Problems on a nanobody interface with an SMI1/KNR4 family protein

The surface in question is a mostly greasy patch made of helices and the loops between them, with a positively charged arginine on one side and small, polar loop residues around the edge. It belongs to an SMI1/KNR4 family protein from Comamonadaceae, and the sequence given may be one domain of it. The binder that covers it is a nanobody, a single antibody domain that reaches its target with three loops, CDR1, CDR2 and CDR3, helped here by part of its framework. Everything below, structures and outcomes alike, is computed: a change in binding is a prediction, and nothing has been measured.

Target sequence: MPFDVDDRFIDAAESDLQTRFPSTYRAAMRKRNGGAVSTPDDDWEIHPVADSSDRKRLARTLSSVVSETLVARDWPGFPQGAVAIANNGAGDLLVFMPKGEDLGAEVFAWRHDSQELDQIAADFSALS
Starting nanobody sequence: EVQLQASGGGLVQAGGSLRLSCAASRSLPPGSLVGWYRQAPGKQRELVASIFDDGEANYPDSVKGRFAISRDNAENTVYLQMNSLKPEDTAVYYCNTLDLDLNLFWGQGTQVTVSS

Predicted structure:
């Protein structure tokens, strides 16, 4: 089971990504920092928010949403300003897309092979 | 501010061994975690080992028993010893570091190719 996470670490991730997360994502991650979710077509591993409050938390959150987003930006065709919040282990990502200076609440699946971007949920809370 | 240099990759036959090095440009802050990752073509970059400044190591199940991470604080270098290599270990290997202030730095990758 994933740990909770303090708001200060979510704030740090927003600062590093120079954006703001959707409120439903923040609320969900605060209670459950990572884990897995399912969509009708796939299972996804949620990228945690890095948590340096103790060593166990830091080690479990090293592959963070910030880290995975920076890595994703090197993929050809990764959408500008997108934040990678989950992966399926097969090269596909769930992303939030930019909406002004913030992120929109909609969850998109980005397929690295085809570079297709499809909305799969109205917001993070719709994922189970 | 911190620069990481990954090296030691190359071509090796299945069953062989390689030792990768991740050299830091300066001493890392106390409590920092260094991770080794790999990325095969068309796959997500995946963590294969991590180590704290005091030598405590963590491994995901995917490499259990074949990889060993270690560090030399005097050389500012973290090593990944890879044994019993298999063709599926073929990937670009990267290192990163994350400190207690959440400063994250990635190194450039080194190619490991395991032939059958």

Residues are numbered sequentially along each chain as shown. In the starting model, CDR1 Leu33 and CDR3 Leu98 of the nanobody pack on the target's Leu58 and Leu62, and Leu33 also reaches the target's Ala59. CDR3 Leu102 sits against the target's Phe9, Ala50 and Ser52, and Leu104 against its Ser67. In CDR2, Phe52 packs on the target's Arg55 and Ala59, while Asp54 and Glu56 form salt bridges with that same Arg55. From the framework, Arg45 and Trp106 pack on the target's Val71, and Gln44 lies near its Asn87, Gly89 and Gly91. Each problem changes the working design, which is the best one so far and begins as the starting nanobody.

Problem. Position 33 lies in CDR1, in the middle of the greasy patch. What does L33I do?

Solution. The design is predicted to bind better, and Ile33 joins the working design. Leu33 packs on the target's Leu58, Ala59 and Leu62, and Ile33 packs on the same three. Both side chains are greasy and equal in size, so the mutation suits the patch, but the contacts do not show why isoleucine should be the better of the two.

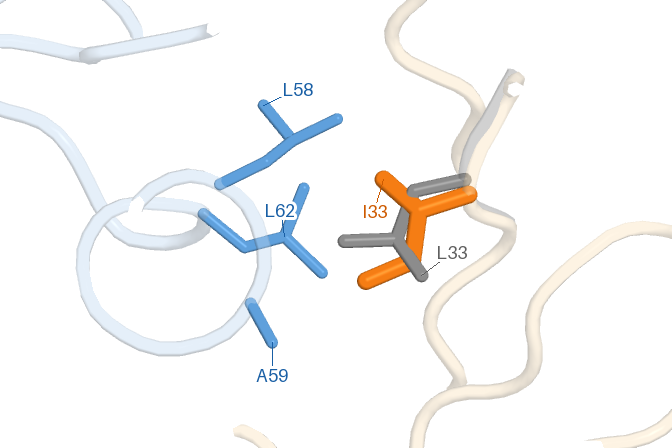
Close-up of L33I, with the old side chain in gray, the new one in orange and the target's Leu58, Ala59 and Leu62 in blue. Each close-up shows one of several predicted models, with close polar atoms joined by dashes; some don't hold up in repeat predictions, and the text doesn't count them.

Problem. Three loops change at once in G35I + F52G + L100H, one mutation each in CDR1, CDR2 and CDR3. Is the set helpful or harmful?

Solution. It is predicted to be very harmful, and the working design stands. Before the change, Gly35 only grazes the target's Leu62, Phe52 packs on its Arg55 and Ala59, and the backbone of Leu100 hydrogen-bonds to its Ser52. Afterwards the model settles on no dependable placement, so new contacts cannot be read. Glycine has no side chain to replace the packing of Phe52, which may be part of the loss, but the three mutations cannot be separated.

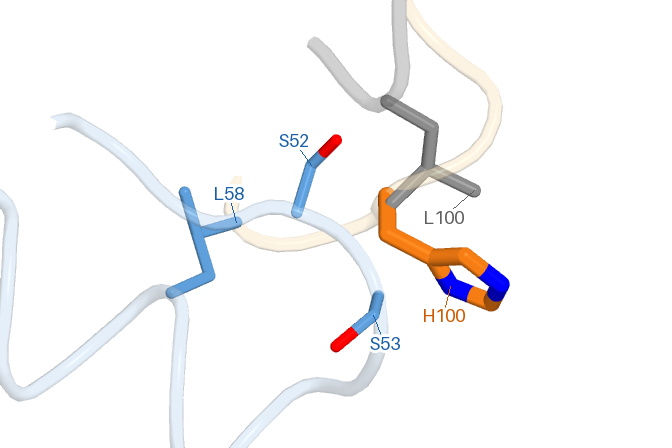
Close-up of L100H, with the target's Ser52, Ser53 and Leu58.

Problem. Leu102 is in CDR3, facing the target's Phe9. How does L102I fare?

Solution. This one is expected to be a weaker binder, so Leu102 stays. The new Ile102 still packs on the target's Phe9 and Ala50 and also touches its Ser52. Elsewhere, the side chain of Gln44 loses a hydrogen bond to the backbone of the target's Ala90. Isoleucine is as greasy as leucine but differently branched, so a poorer fit is a plausible reason, though not a proven one.

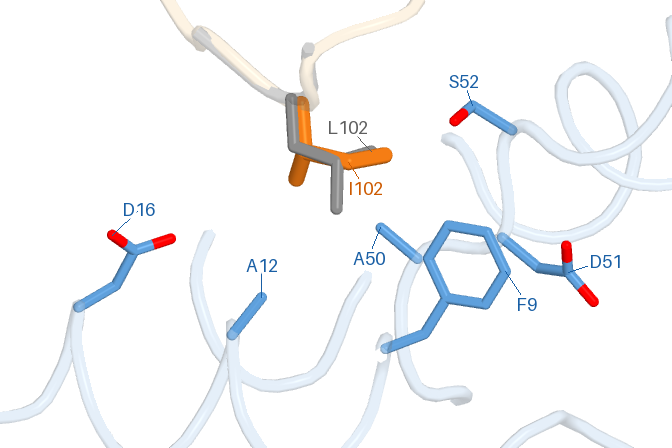
Close-up of L102I, with the target's Phe9, Ala12, Asp16, Ala50, Asp51 and Ser52.

Problem. Leu100, also in CDR3, meets the target through its backbone. What happens when its side chain becomes long and charged, in L100R?

Solution. Almost nothing: the mutation is predicted to be harmless, and it is not carried forward. The backbone hydrogen bond to the target's Ser52 is there with either residue. Tyr37 no longer packs on the target's Leu62, and Gln44 loses its bond to the backbone of Ala90, yet the prediction hardly moves. Since the contact at position 100 comes from the backbone, the side chain probably has some freedom.

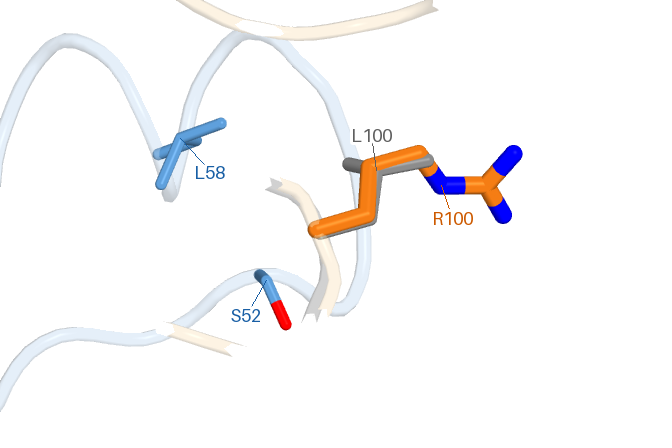
Close-up of L100R, with the target's Ser52 and Leu58.

Problem. Consider D54E + N58K + L102K, two mutations in CDR2 and one in CDR3. What is the combined effect?

Solution. The design is predicted to bind much worse, and it is set aside. In the working design Asp54 forms a salt bridge with the target's Arg55, Asn58 just brushes its Ala59, and Leu102 packs on its Phe9 and Ala50. With all three changed, no reliable pose remains to compare. A charged lysine is a poor match for the greasy contact made by Leu102, which may contribute, but no single mutation can be blamed.

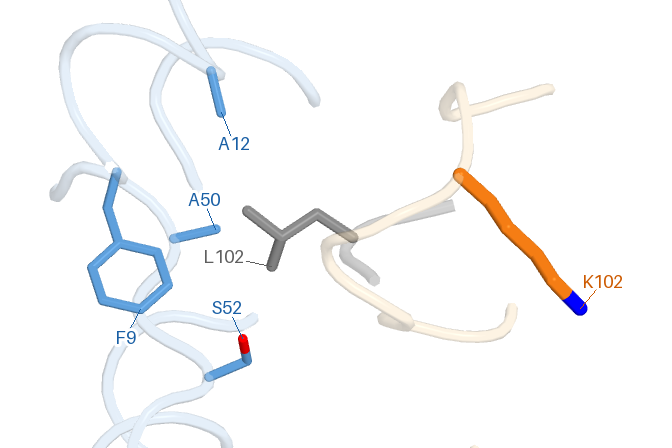
Close-up of L102K, laid onto the earlier design's pose, with the target's Phe9, Ala12, Ala50 and Ser52.

Problem. Asp53 sits in CDR2, next to the Asp54 that pairs with the target's arginine. What does D53Y do?

Solution. It is predicted to be severely harmful, and Asp53 is kept. Asp53 itself makes only a marginal contact with the target's Arg55, and Tyr53 makes no lasting contact at all. The mutation removes a negative charge close to a positive one and adds a bulky ring, and either could account for the loss.

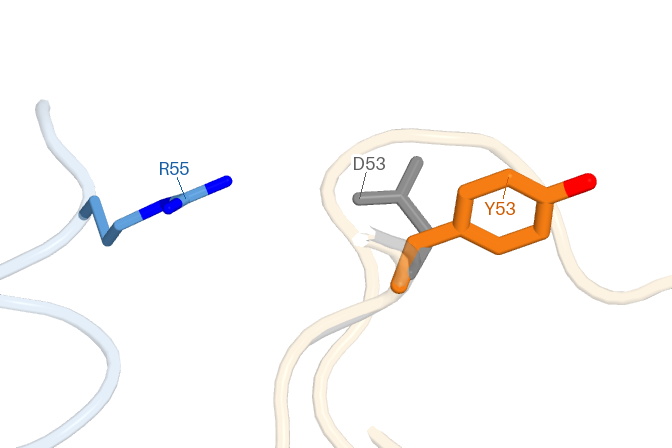
Close-up of D53Y, with the target's Arg55.

Problem. Pro30 is in CDR1 but has no stable contact with the target. Does P30S matter?

Solution. Hardly: the predicted binding is about the same, and the working design keeps its proline. Ser30 has no stable contact either. A residue that does not touch the target can often be exchanged at little cost, and that seems to be so here.

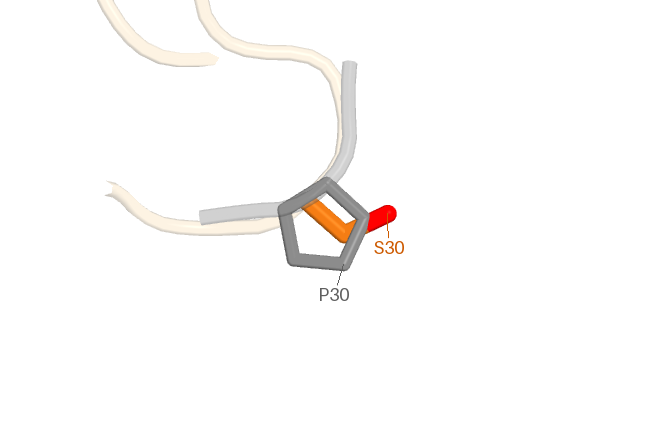
Close-up of P30S, with no target residue near enough to be drawn.

Problem. Position 102 comes up again, this time with a smaller greasy side chain. How does L102V compare?

Solution. It is predicted to bind worse, so leucine remains in CDR3. Val102 still packs on the target's Phe9 and Ala50. Around it, Tyr37 gains a hydrogen bond to the target's Ser63 and Gln44 gains one to its Glu68, while Gln44 gives up its bonds to the backbone of Ala90 and Gly91. Valine is smaller than leucine and may fill the space less well.

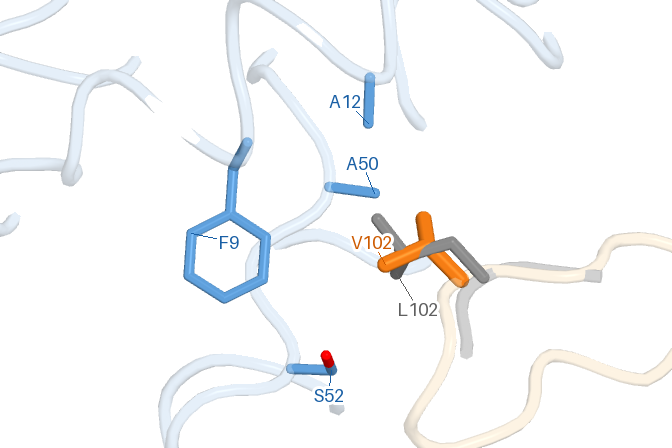
Close-up of L102V, with the target's Phe9, Ala12, Ala50 and Ser52.

Problem. Phe52 in CDR2 is aromatic, and so is its replacement in F52W. Is the larger ring tolerated?

Solution. No, it is expected to be a far weaker binder, and Phe52 stays. Phe52 packs on the target's Arg55 and Ala59, whereas the tryptophan version gives no trustworthy pose. Being aromatic is evidently not enough; the extra bulk of tryptophan may be too much for this spot.

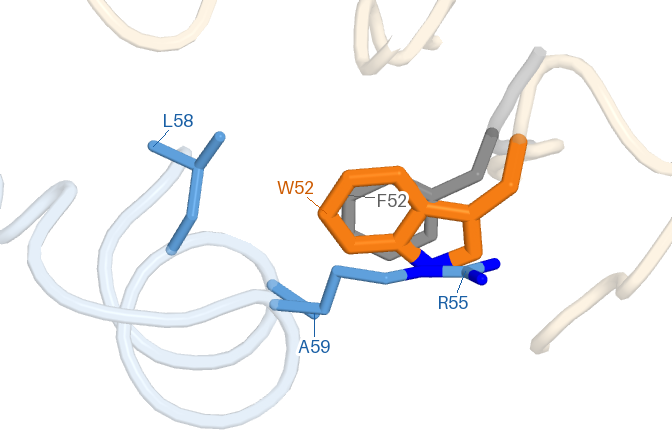
Close-up of F52W, with the target's Arg55, Leu58 and Ala59.

Problem. Glu56 is one of two CDR2 acids paired with the target's arginine. What if it is shortened, as in E56D?

Solution. The mutation is predicted to be harmless, leaving the working design as it was. Asp56 keeps the salt bridge with the target's Arg55. The negative charge is preserved, which probably matters more here than the length of the side chain.

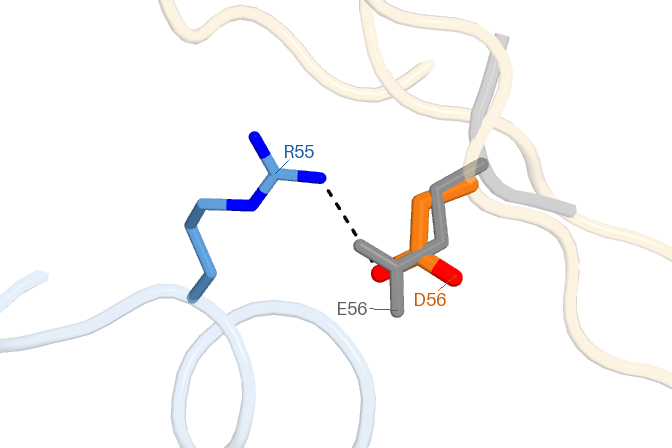
Close-up of E56D, with the target's Arg55.

Problem. At the same position, E56Y replaces the acid with an uncharged aromatic residue. Does it serve as well?

Solution. Far from it: the design is predicted to bind much worse, and Glu56 is retained. Tyr56 still packs on the target's Arg55, but the salt bridge is gone, and Gln44 loses its hydrogen bonds to the backbone of the target's Ala90 and Gly91. Packing by a neutral ring seems unable to make up for the missing charge.

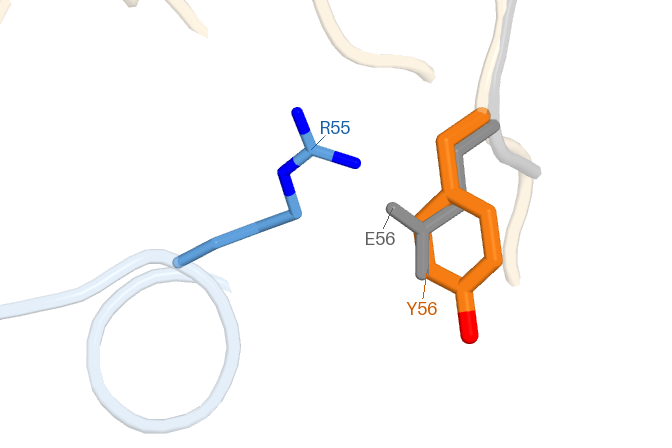
Close-up of E56Y, with the target's Arg55.

Problem. P30S + N58D + L100R brings together one mutation from each CDR. Two have been seen alone; N58D has not. What does the set do?

Solution. It is predicted to be helpful, and all three mutations enter the working design alongside Ile33. Ser30 still has no stable contact, Asp58 loses the light touch that Asn58 had on the target's Ala59, and Arg100 keeps the backbone hydrogen bond to its Ser52. Tyr37 trades packing on the target's Leu62 for a hydrogen bond to its Ser63, and Gln44 loses its bonds to the backbone of Ala90 and Gly91. These contacts do not explain the gain. P30S and L100R each made little difference alone, so N58D or the combination may be responsible, but nothing here isolates it.

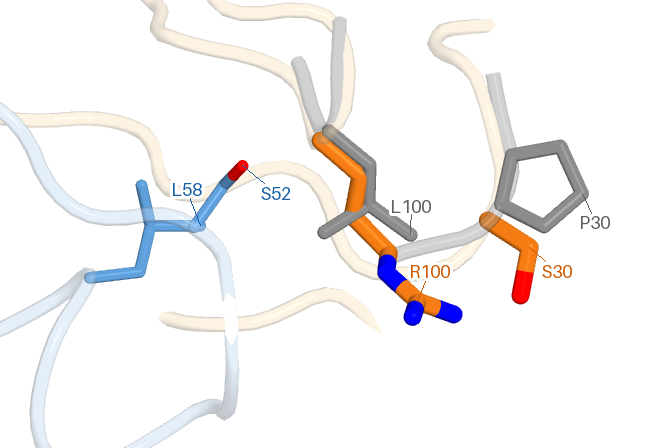
Close-up of L100R and P30S, with the target's Ser52 and Leu58.

Problem. I33L + G35K + L104I returns position 33 to leucine and alters a second CDR1 residue and one in CDR3. Better or worse?

Solution. Much worse, by prediction, and the working design is unchanged. Ile33 packs on the target's Leu58, Ala59 and Leu62, Gly35 barely meets its Leu62, and Leu104 packs on its Ser67; the new version offers no pose firm enough to interpret. Leu33 was workable in the starting design, so a large, charged lysine in place of Gly35 is one plausible culprit, though the mutations came together.

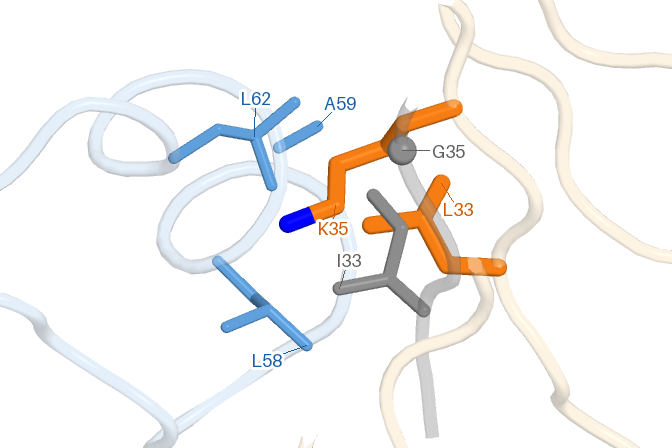
Close-up of I33L and G35K, with the target's Leu58, Ala59 and Leu62.

Problem. Gly35 now changes alone, to a small polar residue: G35S. Is there room for it?

Solution. Apparently not, since this is expected to be a much weaker binder, and glycine stays. Gly35 makes only slight contact with the target's Leu62, and the serine version has no well-defined pose. Even a small added side chain may crowd this position.

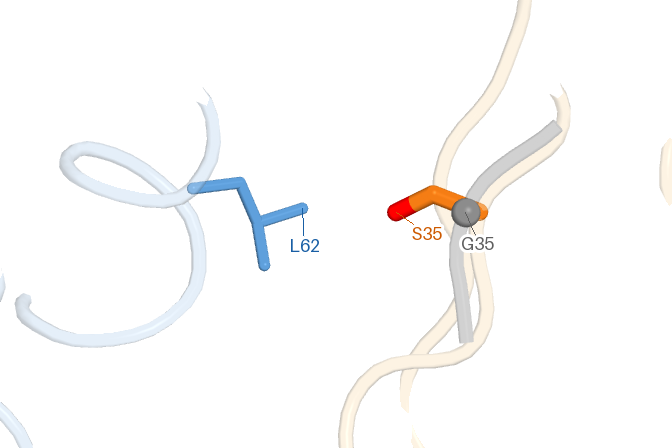
Close-up of G35S, with the target's Leu62.

Problem. I33Y + D54N + L104P touches all three CDRs. How does it come out?

Solution. It is predicted to be strongly harmful, and the working design is kept. Ile33 packs on the target's Leu58, Ala59 and Leu62, Asp54 holds a salt bridge with its Arg55, and Leu104 packs on its Ser67. None of this can be followed into the new version, whose pose is uncertain. Asparagine lacks the charge needed for the salt bridge, which may be part of the story, but the share of each mutation is unknown.

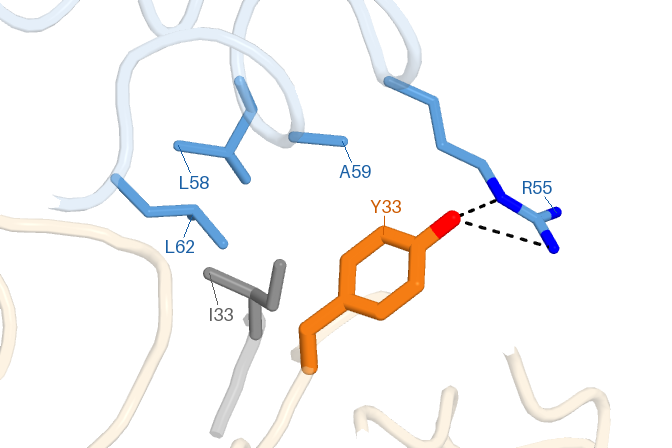
Close-up of I33Y, with the target's Arg55, Leu58, Ala59 and Leu62.

The best design overall is therefore the one carrying L33I + P30S + N58D + L100R, and it is predicted to bind far better than the starting nanobody.

Final nanobody sequence: EVQLQASGGGLVQAGGSLRLSCAASRSLPSGSIVGWYRQAPGKQRELVASIFDDGEADYPDSVKGRFAISRDNAENTVYLQMNSLKPEDTAVYYCNTLDRDLNLFWGQGTQVTVSS

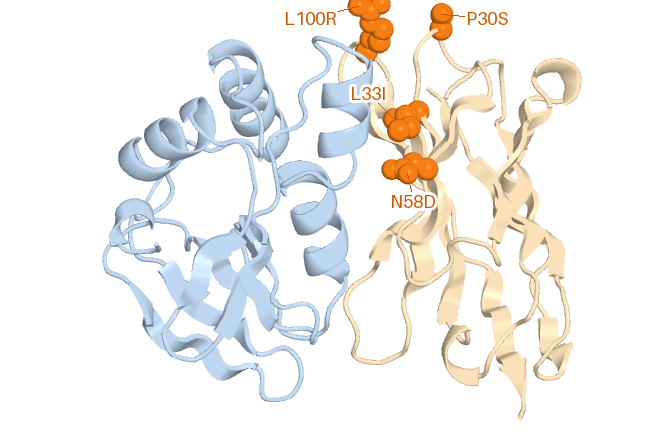
The whole final complex, with the target in pale blue, the binder in pale orange and the side chains that differ from the start as orange spheres.

What does this target want from a binder? Against the greasy patch of Leu58, Ala59 and Leu62, the predictions favor a branched greasy residue at position 33, with isoleucine ahead of leucine; tyrosine was tried only in company. At position 102, facing the target's Phe9 and Ala50, they favor leucine over isoleucine and valine, and lysine failed only as part of a set. Around the target's Arg55 they favor negative charge: either acid serves at position 56, Asp53 is better left alone, and Asp54 is best kept, although its replacements were never tested singly. Phe52 should stay phenylalanine, since tryptophan is predicted to be much worse. Position 35 is best left as glycine, as every version with a side chain there did badly, serine even on its own.

Positions 30 and 100 look more forgiving, at least for serine and arginine, while the value of Asp58 remains open. Leu104 changed only within sets that failed, so keeping it is the cautious choice. Above all, the predictions advise against giving up negative charge near the target's arginine or adding bulk where the fit is already close.